# A nanobody against a YkgJ family cysteine cluster protein

The starting design is a nanobody (VHH) set against a YkgJ family cysteine cluster protein from Burkholderiaceae. All structures and effects on binding described here are computed, not measured.

Target: MENAVGAIPVSIELRANASLESGKRNFAVLLQRSPWLKTLEKEALALTKENASPRSKYRKLVRLVDRVSDAISPSAACAKGCSHCCHRSVGVSAHEAELISEFTGKPIRKMERTAVPMTVAEDAPREPCPFLRNNACSIYEHRPVACRINFNISDDAFFCDPSTAPEGSRPPQMRLDALLMAYAMVFLKQPLADIRSFFSPLDSTT

Starting nanobody: DVQLVESGGGLVQPGGSLRLSCAASESILRRYAIAWYRQGPGEQRELVAVISTSGFALYADSVKGRFTISRDNAKNMVYLLMSNLRPEDTAVYYCNRLLHEPWGQGTQVTVSS

This is the structural model for those sequences.
Amino acid sequence: MENAVGAIPVSIELRANASLESGKRNFAVLLQRSPWLKTLEKEALALTKENASPRSKYRKLVRLVDRVSDAISPSAACAKGCSHCCHRSVGVSAHEAELISEFTGKPIRKMERTAVPMTVAEDAPREPCPFLRNNACSIYEHRPVACRINFNISDDAFFCDPSTAPEGSRPPQMRLDALLMAYAMVFLKQPLADIRSFFSPLDSTT
Amino acid sequence: DVQLVESGGGLVQPGGSLRLSCAASESILRRYAIAWYRQGPGEQRELVAVISTSGFALYADSVKGRFTISRDNAKNMVYLLMSNLRPEDTAVYYCNRLLHEPWGQGTQVTVSS
Repeated sequence: MENAVGAIPVSIELRANASLESGKRNFAVLLQRSPWLKTLEKEALALTKENASPRSKYRKLVRLVDRVSDAISPSAACAKGCSHCCHRSVGVSAHEAELISEFTGKPIRKMERTAVPMTVAEDAPREPCPFLRNNACSIYEHRPVACRINFNISDDAFFCDPSTAPEGSRPPQMRLDALLMAYAMVFLKQPLADIRSFFSPLDSTT
Repeated sequence: DVQLVESGGGLVQPGGSLRLSCAASESILRRYAIAWYRQGPGEQRELVAVISTSGFALYADSVKGRFTISRDNAKNMVYLLMSNLRPEDTAVYYCNRLLHEPWGQGTQVTVSS
């Protein structure tokens, strides 16, 4: 008497569900520990309405982003030296590209100001970020906002890794809409493109 | 695969109205703010409106009071209701998650006097 039942491999779905559940738990803990985050929308909105240059607003935005990032870090899988997101799309404003160029001395690539919109698959692996060196960001203290607020709020980094994660999968991410919306309003009239559109591939040799 | 698809563009007279639609997956709408951008002939892409996952909306000054962004979670849609249209609103309109590069072909809006 045989019941020929195909083996069910350990489901990636179970791991994804556990990741989602830890993300919900970690978010709840975050809000208990840092209740001031509940007023983040008001602070971010006020920043966008200031009578100040985009450069001044950007500096204030980065300070707010870093304060938020410090609050999130204990509840996230992300840490300095993690490089998984460096193999995915990284949105950068022209202003941020200029700051990175000033810091690194790397020239900014010429871009068409009227370029045809690009289609980028969100979860597709990409060539390493031009500033990824030895599995670490060589511009960590000068990262664009996109890299400062991209947090896996779960306990598990598996879904961040483009070499092992299922195609199209994503970790539970901390939603920082207020900061993202403020960033977009500060850079309303500037080109926004992937970091690889602004900077040539890494030249770590020669 | 993650896609956002624009529709609802067309030719309209000045002062007219259109509603653009952005079809997105439930997971995208739950996780990300959604933005409408536009690009006129020979112009840079500009942000028009953005709506957070909680429904909070922001607008570029050029469209404030005339355009309304909204979301319908039951239909997995984000809308841009454009009222009192002007010739300068003529552009290809794109929806995308915020801080992500534009995706898809967009939808043409032409305001012709």

Numbering runs sequentially along each chain and follows no antibody scheme.

The nanobody lies across a largely nonpolar helical surface. In CDR2, V50, S52 and L58 gather around the target's M181, with L58 also reaching M185, while F56 rests on the target's L45 and S54 hydrogen-bonds to its E41. In CDR3, L98 covers the target's L180, M181 and A184, L99 meets its Y183, and R97 forms a salt bridge with its E122. The framework takes part too, with L47 against the target's A184 and L188. Each mutant is made from, and compared with, the best design so far, called the incumbent.

## A33P

What the A33P mutant is predicted to do to binding is improve it greatly. In CDR1, A33 only grazes the target's D177, whereas proline packs against both D177 and M181. The ring adds nonpolar surface and restricts the backbone, and either property could help seat the loop against the helix. This mutant becomes the incumbent.

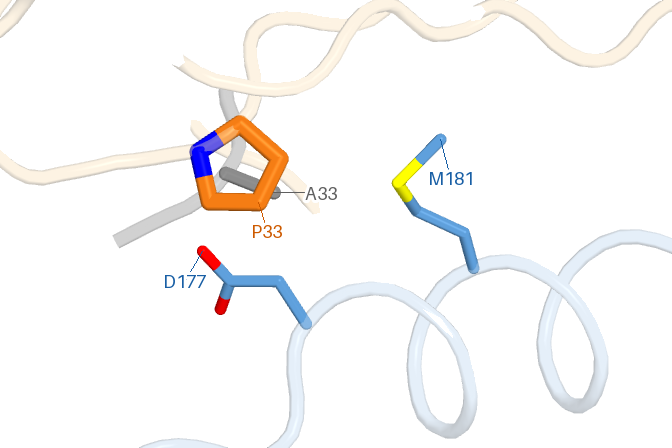
A33P beside the target's D177 and M181, with the old side chain gray, the new one orange and target residues blue, as in all close-ups. Here and below, any dashes link polar atoms that lie close in one sampled model; the text counts only contacts that most of the models share.

## L98F

With L98F in CDR3, the binder's predicted affinity falls sharply. Phenylalanine meets the same target residues as leucine: L180, M181 and A184. Nearby, the binder's L99 loses the target's Y183, while H100 gains a hydrogen bond to its E122 and W103 gains contact with its T119. These changes do not readily explain so large a loss, though the rigid ring may fit the helix less well. L98 stays.

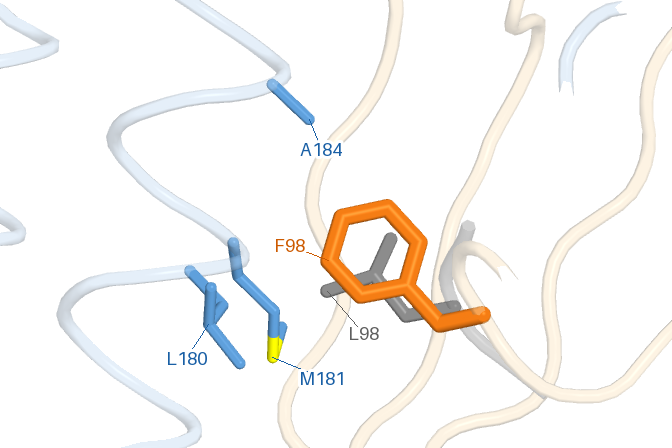
L98F with the target's L180, M181 and A184.

## L99S

Binding is next evaluated for L99S, which helps it in the prediction. In the incumbent, this CDR3 leucine lies against the target's L180, Y183 and L192; serine keeps only L192. The binder's L98 also loses the target's M181 and A184, while V50 gains M185. Lost packing is no obvious route to improvement, but a smaller residue may let the nanobody settle differently. The incumbent now carries A33P+L99S.

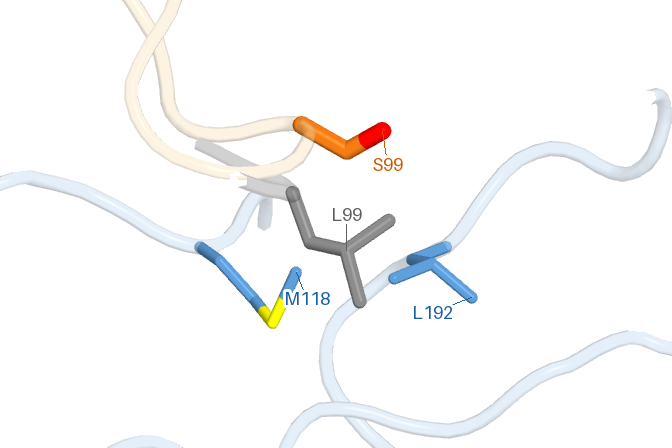
L99S with the target's M118 and L192, the old binder laid onto the new pose.

## P33S

The expected effect of P33S is a large reduction in binding. Proline's packing on the target's D177 and M181 gives way to a complex with no reliable placement, so serine's contacts cannot be described. Serine is more polar and leaves the backbone freer, plausibly giving up both of the ring's advantages. P33 is retained.

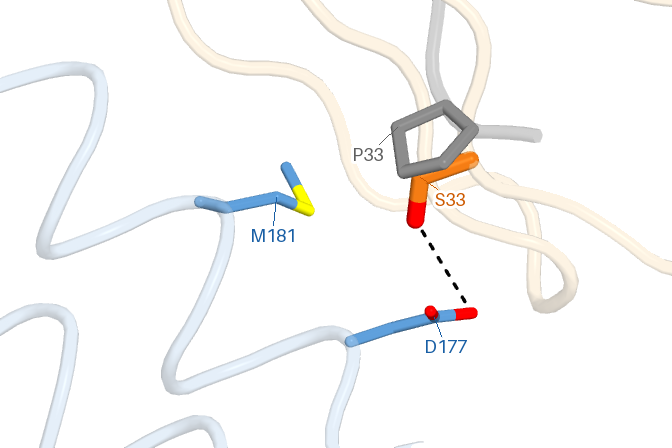
P33S with the target's D177 and M181.

## S54R

When S54R modifies CDR2, modelled affinity drops steeply. The incumbent's serine makes only glancing contact with the target's E41, and arginine forms a salt bridge with it. The new contact looks favorable and does not account for the loss. One possibility is that ordering and desolvating a long charged side chain costs more than the pairing returns. Serine stays.

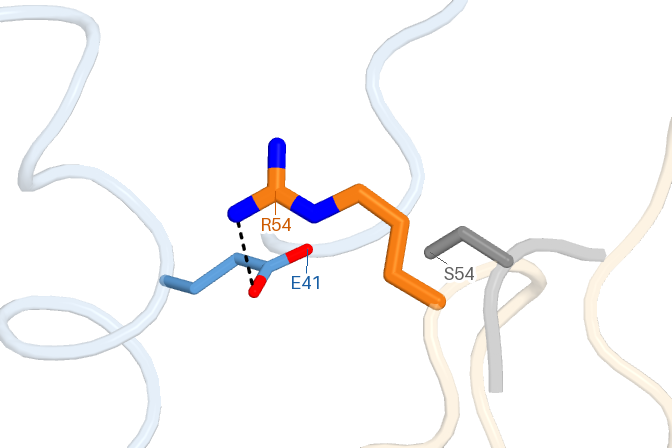
S54R with the target's E41.

## L58I

Evaluated next, L58I is predicted to hurt binding badly. This CDR2 leucine sits against the target's L45, M181 and M185, and with isoleucine the nanobody finds no dependable pose. The two residues are equal in size and similarly hydrophobic, which points to shape: isoleucine branches next to the backbone, where there may be little room. The mutation is dropped.

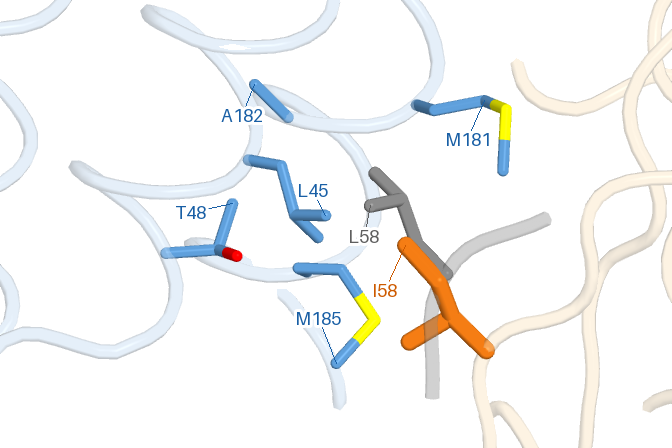
L58I with the target's L45, T48, M181, A182 and M185.

## P33A

What P33A does to computed binding is reduce it greatly. The restored alanine touches the target's M181 but lacks proline's packing on D177. The binder's V50 also loses the target's M185, although H100 gains contact with E122. Proline's advantage thus persists alongside L99S, and since both alanine and serine fall far short, the ring itself seems to matter. P33 remains.

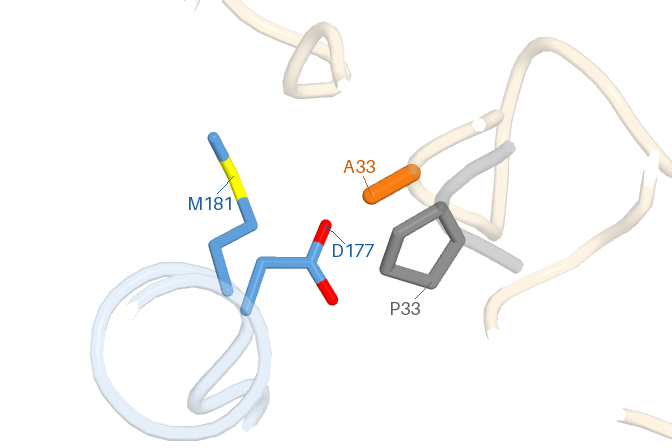
P33A with the target's D177 and M181.

## L58F

L58F sends the binder's predicted affinity far down. Leucine's contacts with the target's L45, M181 and M185 are replaced by no trustworthy arrangement. Like isoleucine, phenylalanine is hydrophobic, so that property alone is evidently insufficient; a broad, rigid ring may be unable to fit between these helical side chains. The incumbent keeps leucine.

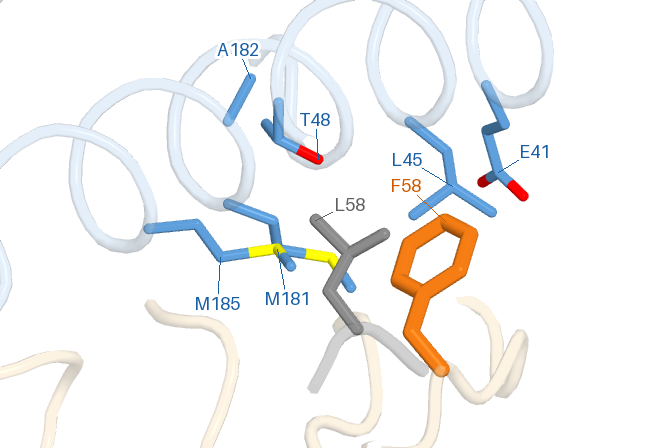
L58F with the target's E41, L45, T48, M181, A182 and M185.

## V50K

In the evaluation of V50K, predicted binding suffers severely. Valine in CDR2 rests on the target's M181 and M185, whereas the lysine mutant has no well-defined position on the target. A likely reason is that lysine brings extra length and a charge to a nonpolar patch that cannot compensate for lost water. V50 is kept.

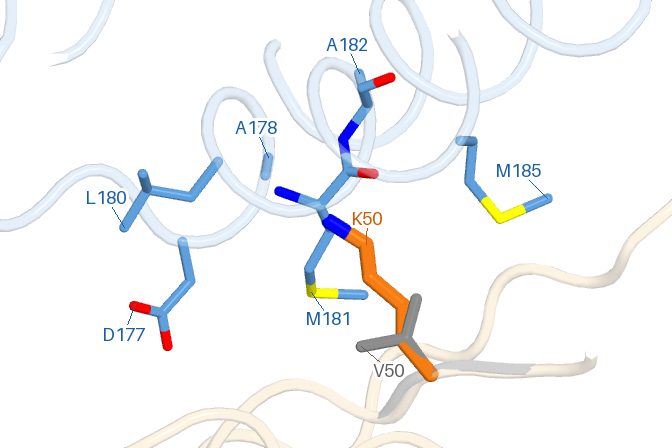
V50K with the target's D177, A178, L180, M181, A182 and M185, the mutant laid onto the earlier design's pose.

## Y32F

The Y32F mutant does essentially nothing to expected binding. In CDR1, tyrosine only brushes the target's E122 and R170, while phenylalanine packs against its R175. The hydroxyl appears dispensable, and the new contact brings no evident advantage. The incumbent is unchanged.

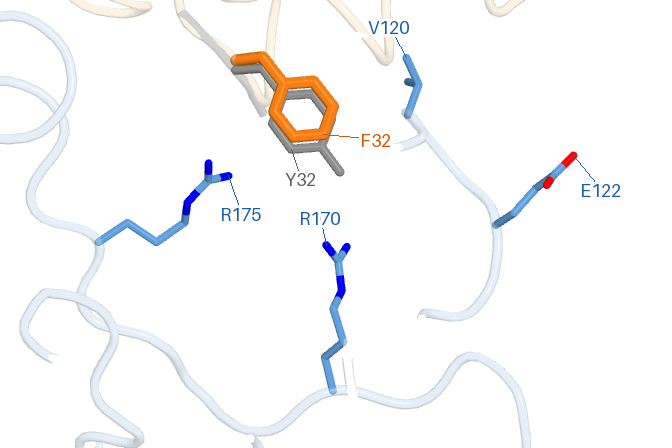
Y32F with the target's V120, E122, R170 and R175.

## H100K

With H100K in CDR3, modelled affinity holds steady. Histidine scarcely reaches the target's loop residues T119 and V120, and lysine forms a salt bridge with its D123. Such a pair at the edge of an interface probably competes with water and yields little net benefit. H100 stays.

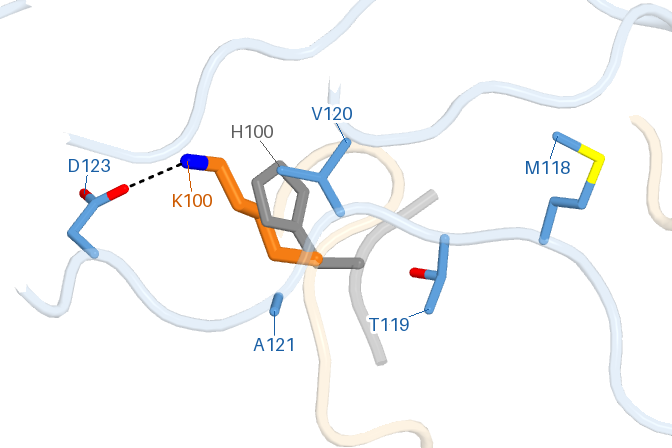
H100K with the target's M118, T119, V120, A121 and D123.

## R97G

Binding is evaluated for R97G, which does it great harm in the prediction. Arginine's salt bridge with the target's E122 disappears, glycine makes no consistent contact, and the nanobody shifts. The binder's E46 loses its salt bridge with the target's K189, V50 loses M185 and S99 loses L192, while P33 gains L180 and L98 regains A184. R97 appears to anchor the pose, though glycine's flexibility may add to the damage. Arginine is retained.

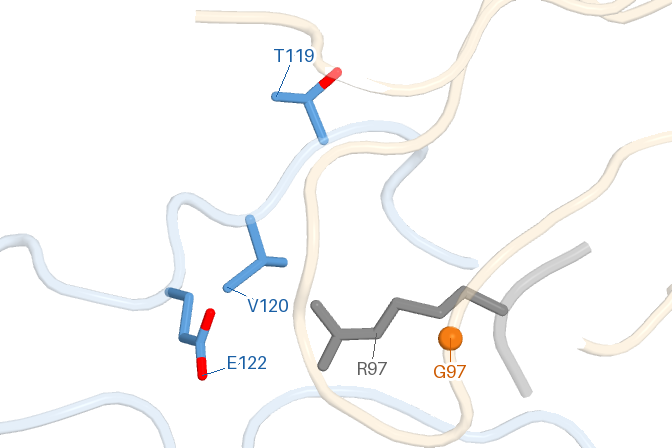
R97G with the target's T119, V120 and E122.

## L58M

What L58M does to predicted binding is improve it. Methionine preserves leucine's contacts with the target's L45, M181 and M185 and extends to its A44 and A182. Unbranched and flexible, it can presumably reach farther between the helices, where isoleucine and phenylalanine seem to fit poorly. The incumbent becomes A33P+L58M+L99S.

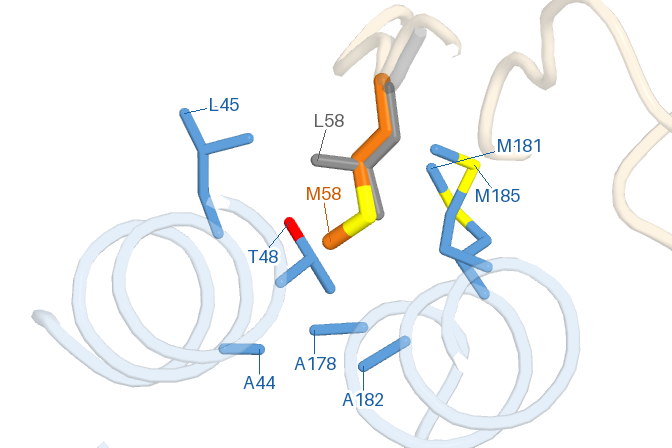
L58M with the target's A44, L45, T48, A178, M181, A182 and M185.

## T53R

After T53R in CDR2, the binder's computed affinity stays about level. Threonine hydrogen-bonds to the target's D177, both by its side chain and through a backbone contact. Arginine keeps the backbone bond and forms a salt bridge with D177, but also lies against the target's positively charged R175. Attraction and repulsion may roughly cancel. T53 remains.

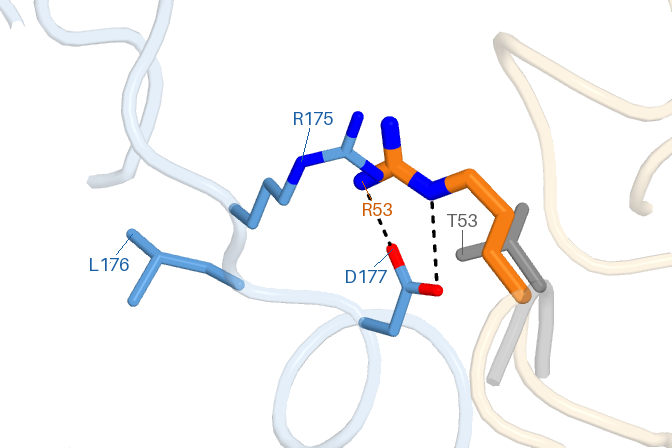
T53R with the target's R175, L176 and D177.

## Y59F

Evaluation of Y59F finds that it neither helps nor hurts predicted binding. Tyrosine and phenylalanine alike only skim the target's M185, suggesting that the hydroxyl at this CDR2 position contributes little to recognition. The mutation is not carried forward.

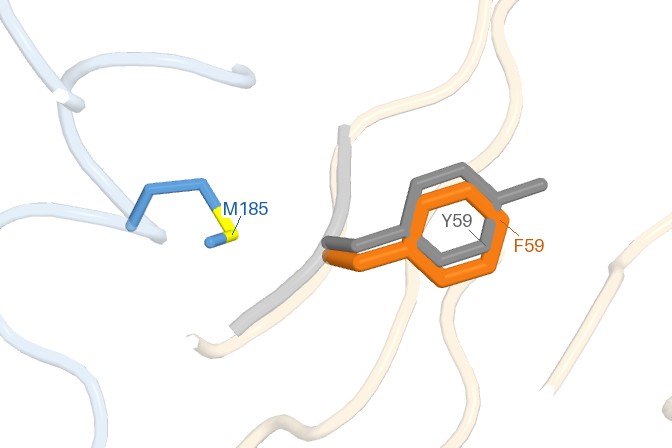
Y59F with the target's M185.

## The final design and what the target favors

The best design overall is A33P+L58M+L99S, predicted to bind far better than the starting nanobody, with a confidently modelled interface.

Final nanobody: DVQLVESGGGLVQPGGSLRLSCAASESILRRYPIAWYRQGPGEQRELVAVISTSGFAMYADSVKGRFTISRDNAKNMVYLLMSNLRPEDTAVYYCNRLSHEPWGQGTQVTVSS

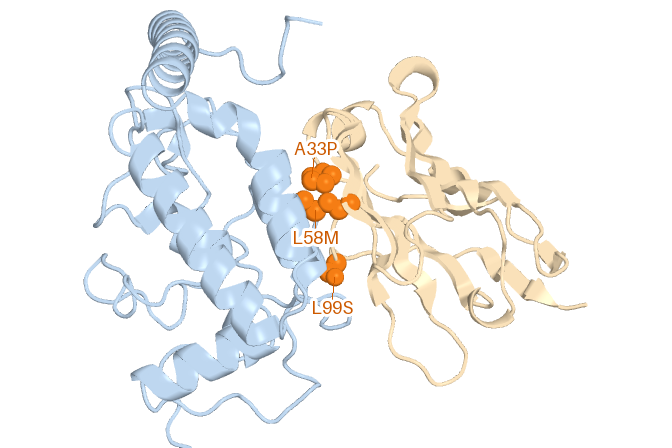
The whole final complex, with the target pale blue, the binder pale orange and side chains that differ from the start as orange spheres.

The predictions favor closely fitted nonpolar side chains around the target's M181 and M185: proline at binder position 33, compact valine at 50 and flexible methionine at 58. In CDR3, they prefer leucine at 98, against the target's L180, and a small serine at 99. Around this core, the binder's R97 pairs with the target's E122, T53 with D177 and S54 with E41. Contacts from the binder's E46 to K189, L47 to A184 and L188, and F56 to L45 also belong to the interface, but are untested by mutation.

The changes to avoid, on these predictions, are alanine or serine at 33, lysine at 50, arginine at 54, isoleucine or phenylalanine at 58, glycine at 97 and phenylalanine at 98. New salt bridges from 53 or 100, and removal of the hydroxyl at 32 or 59, offer no expected gain. This target appears to reward a precise fit at its methionine patch more than added charge around the rim.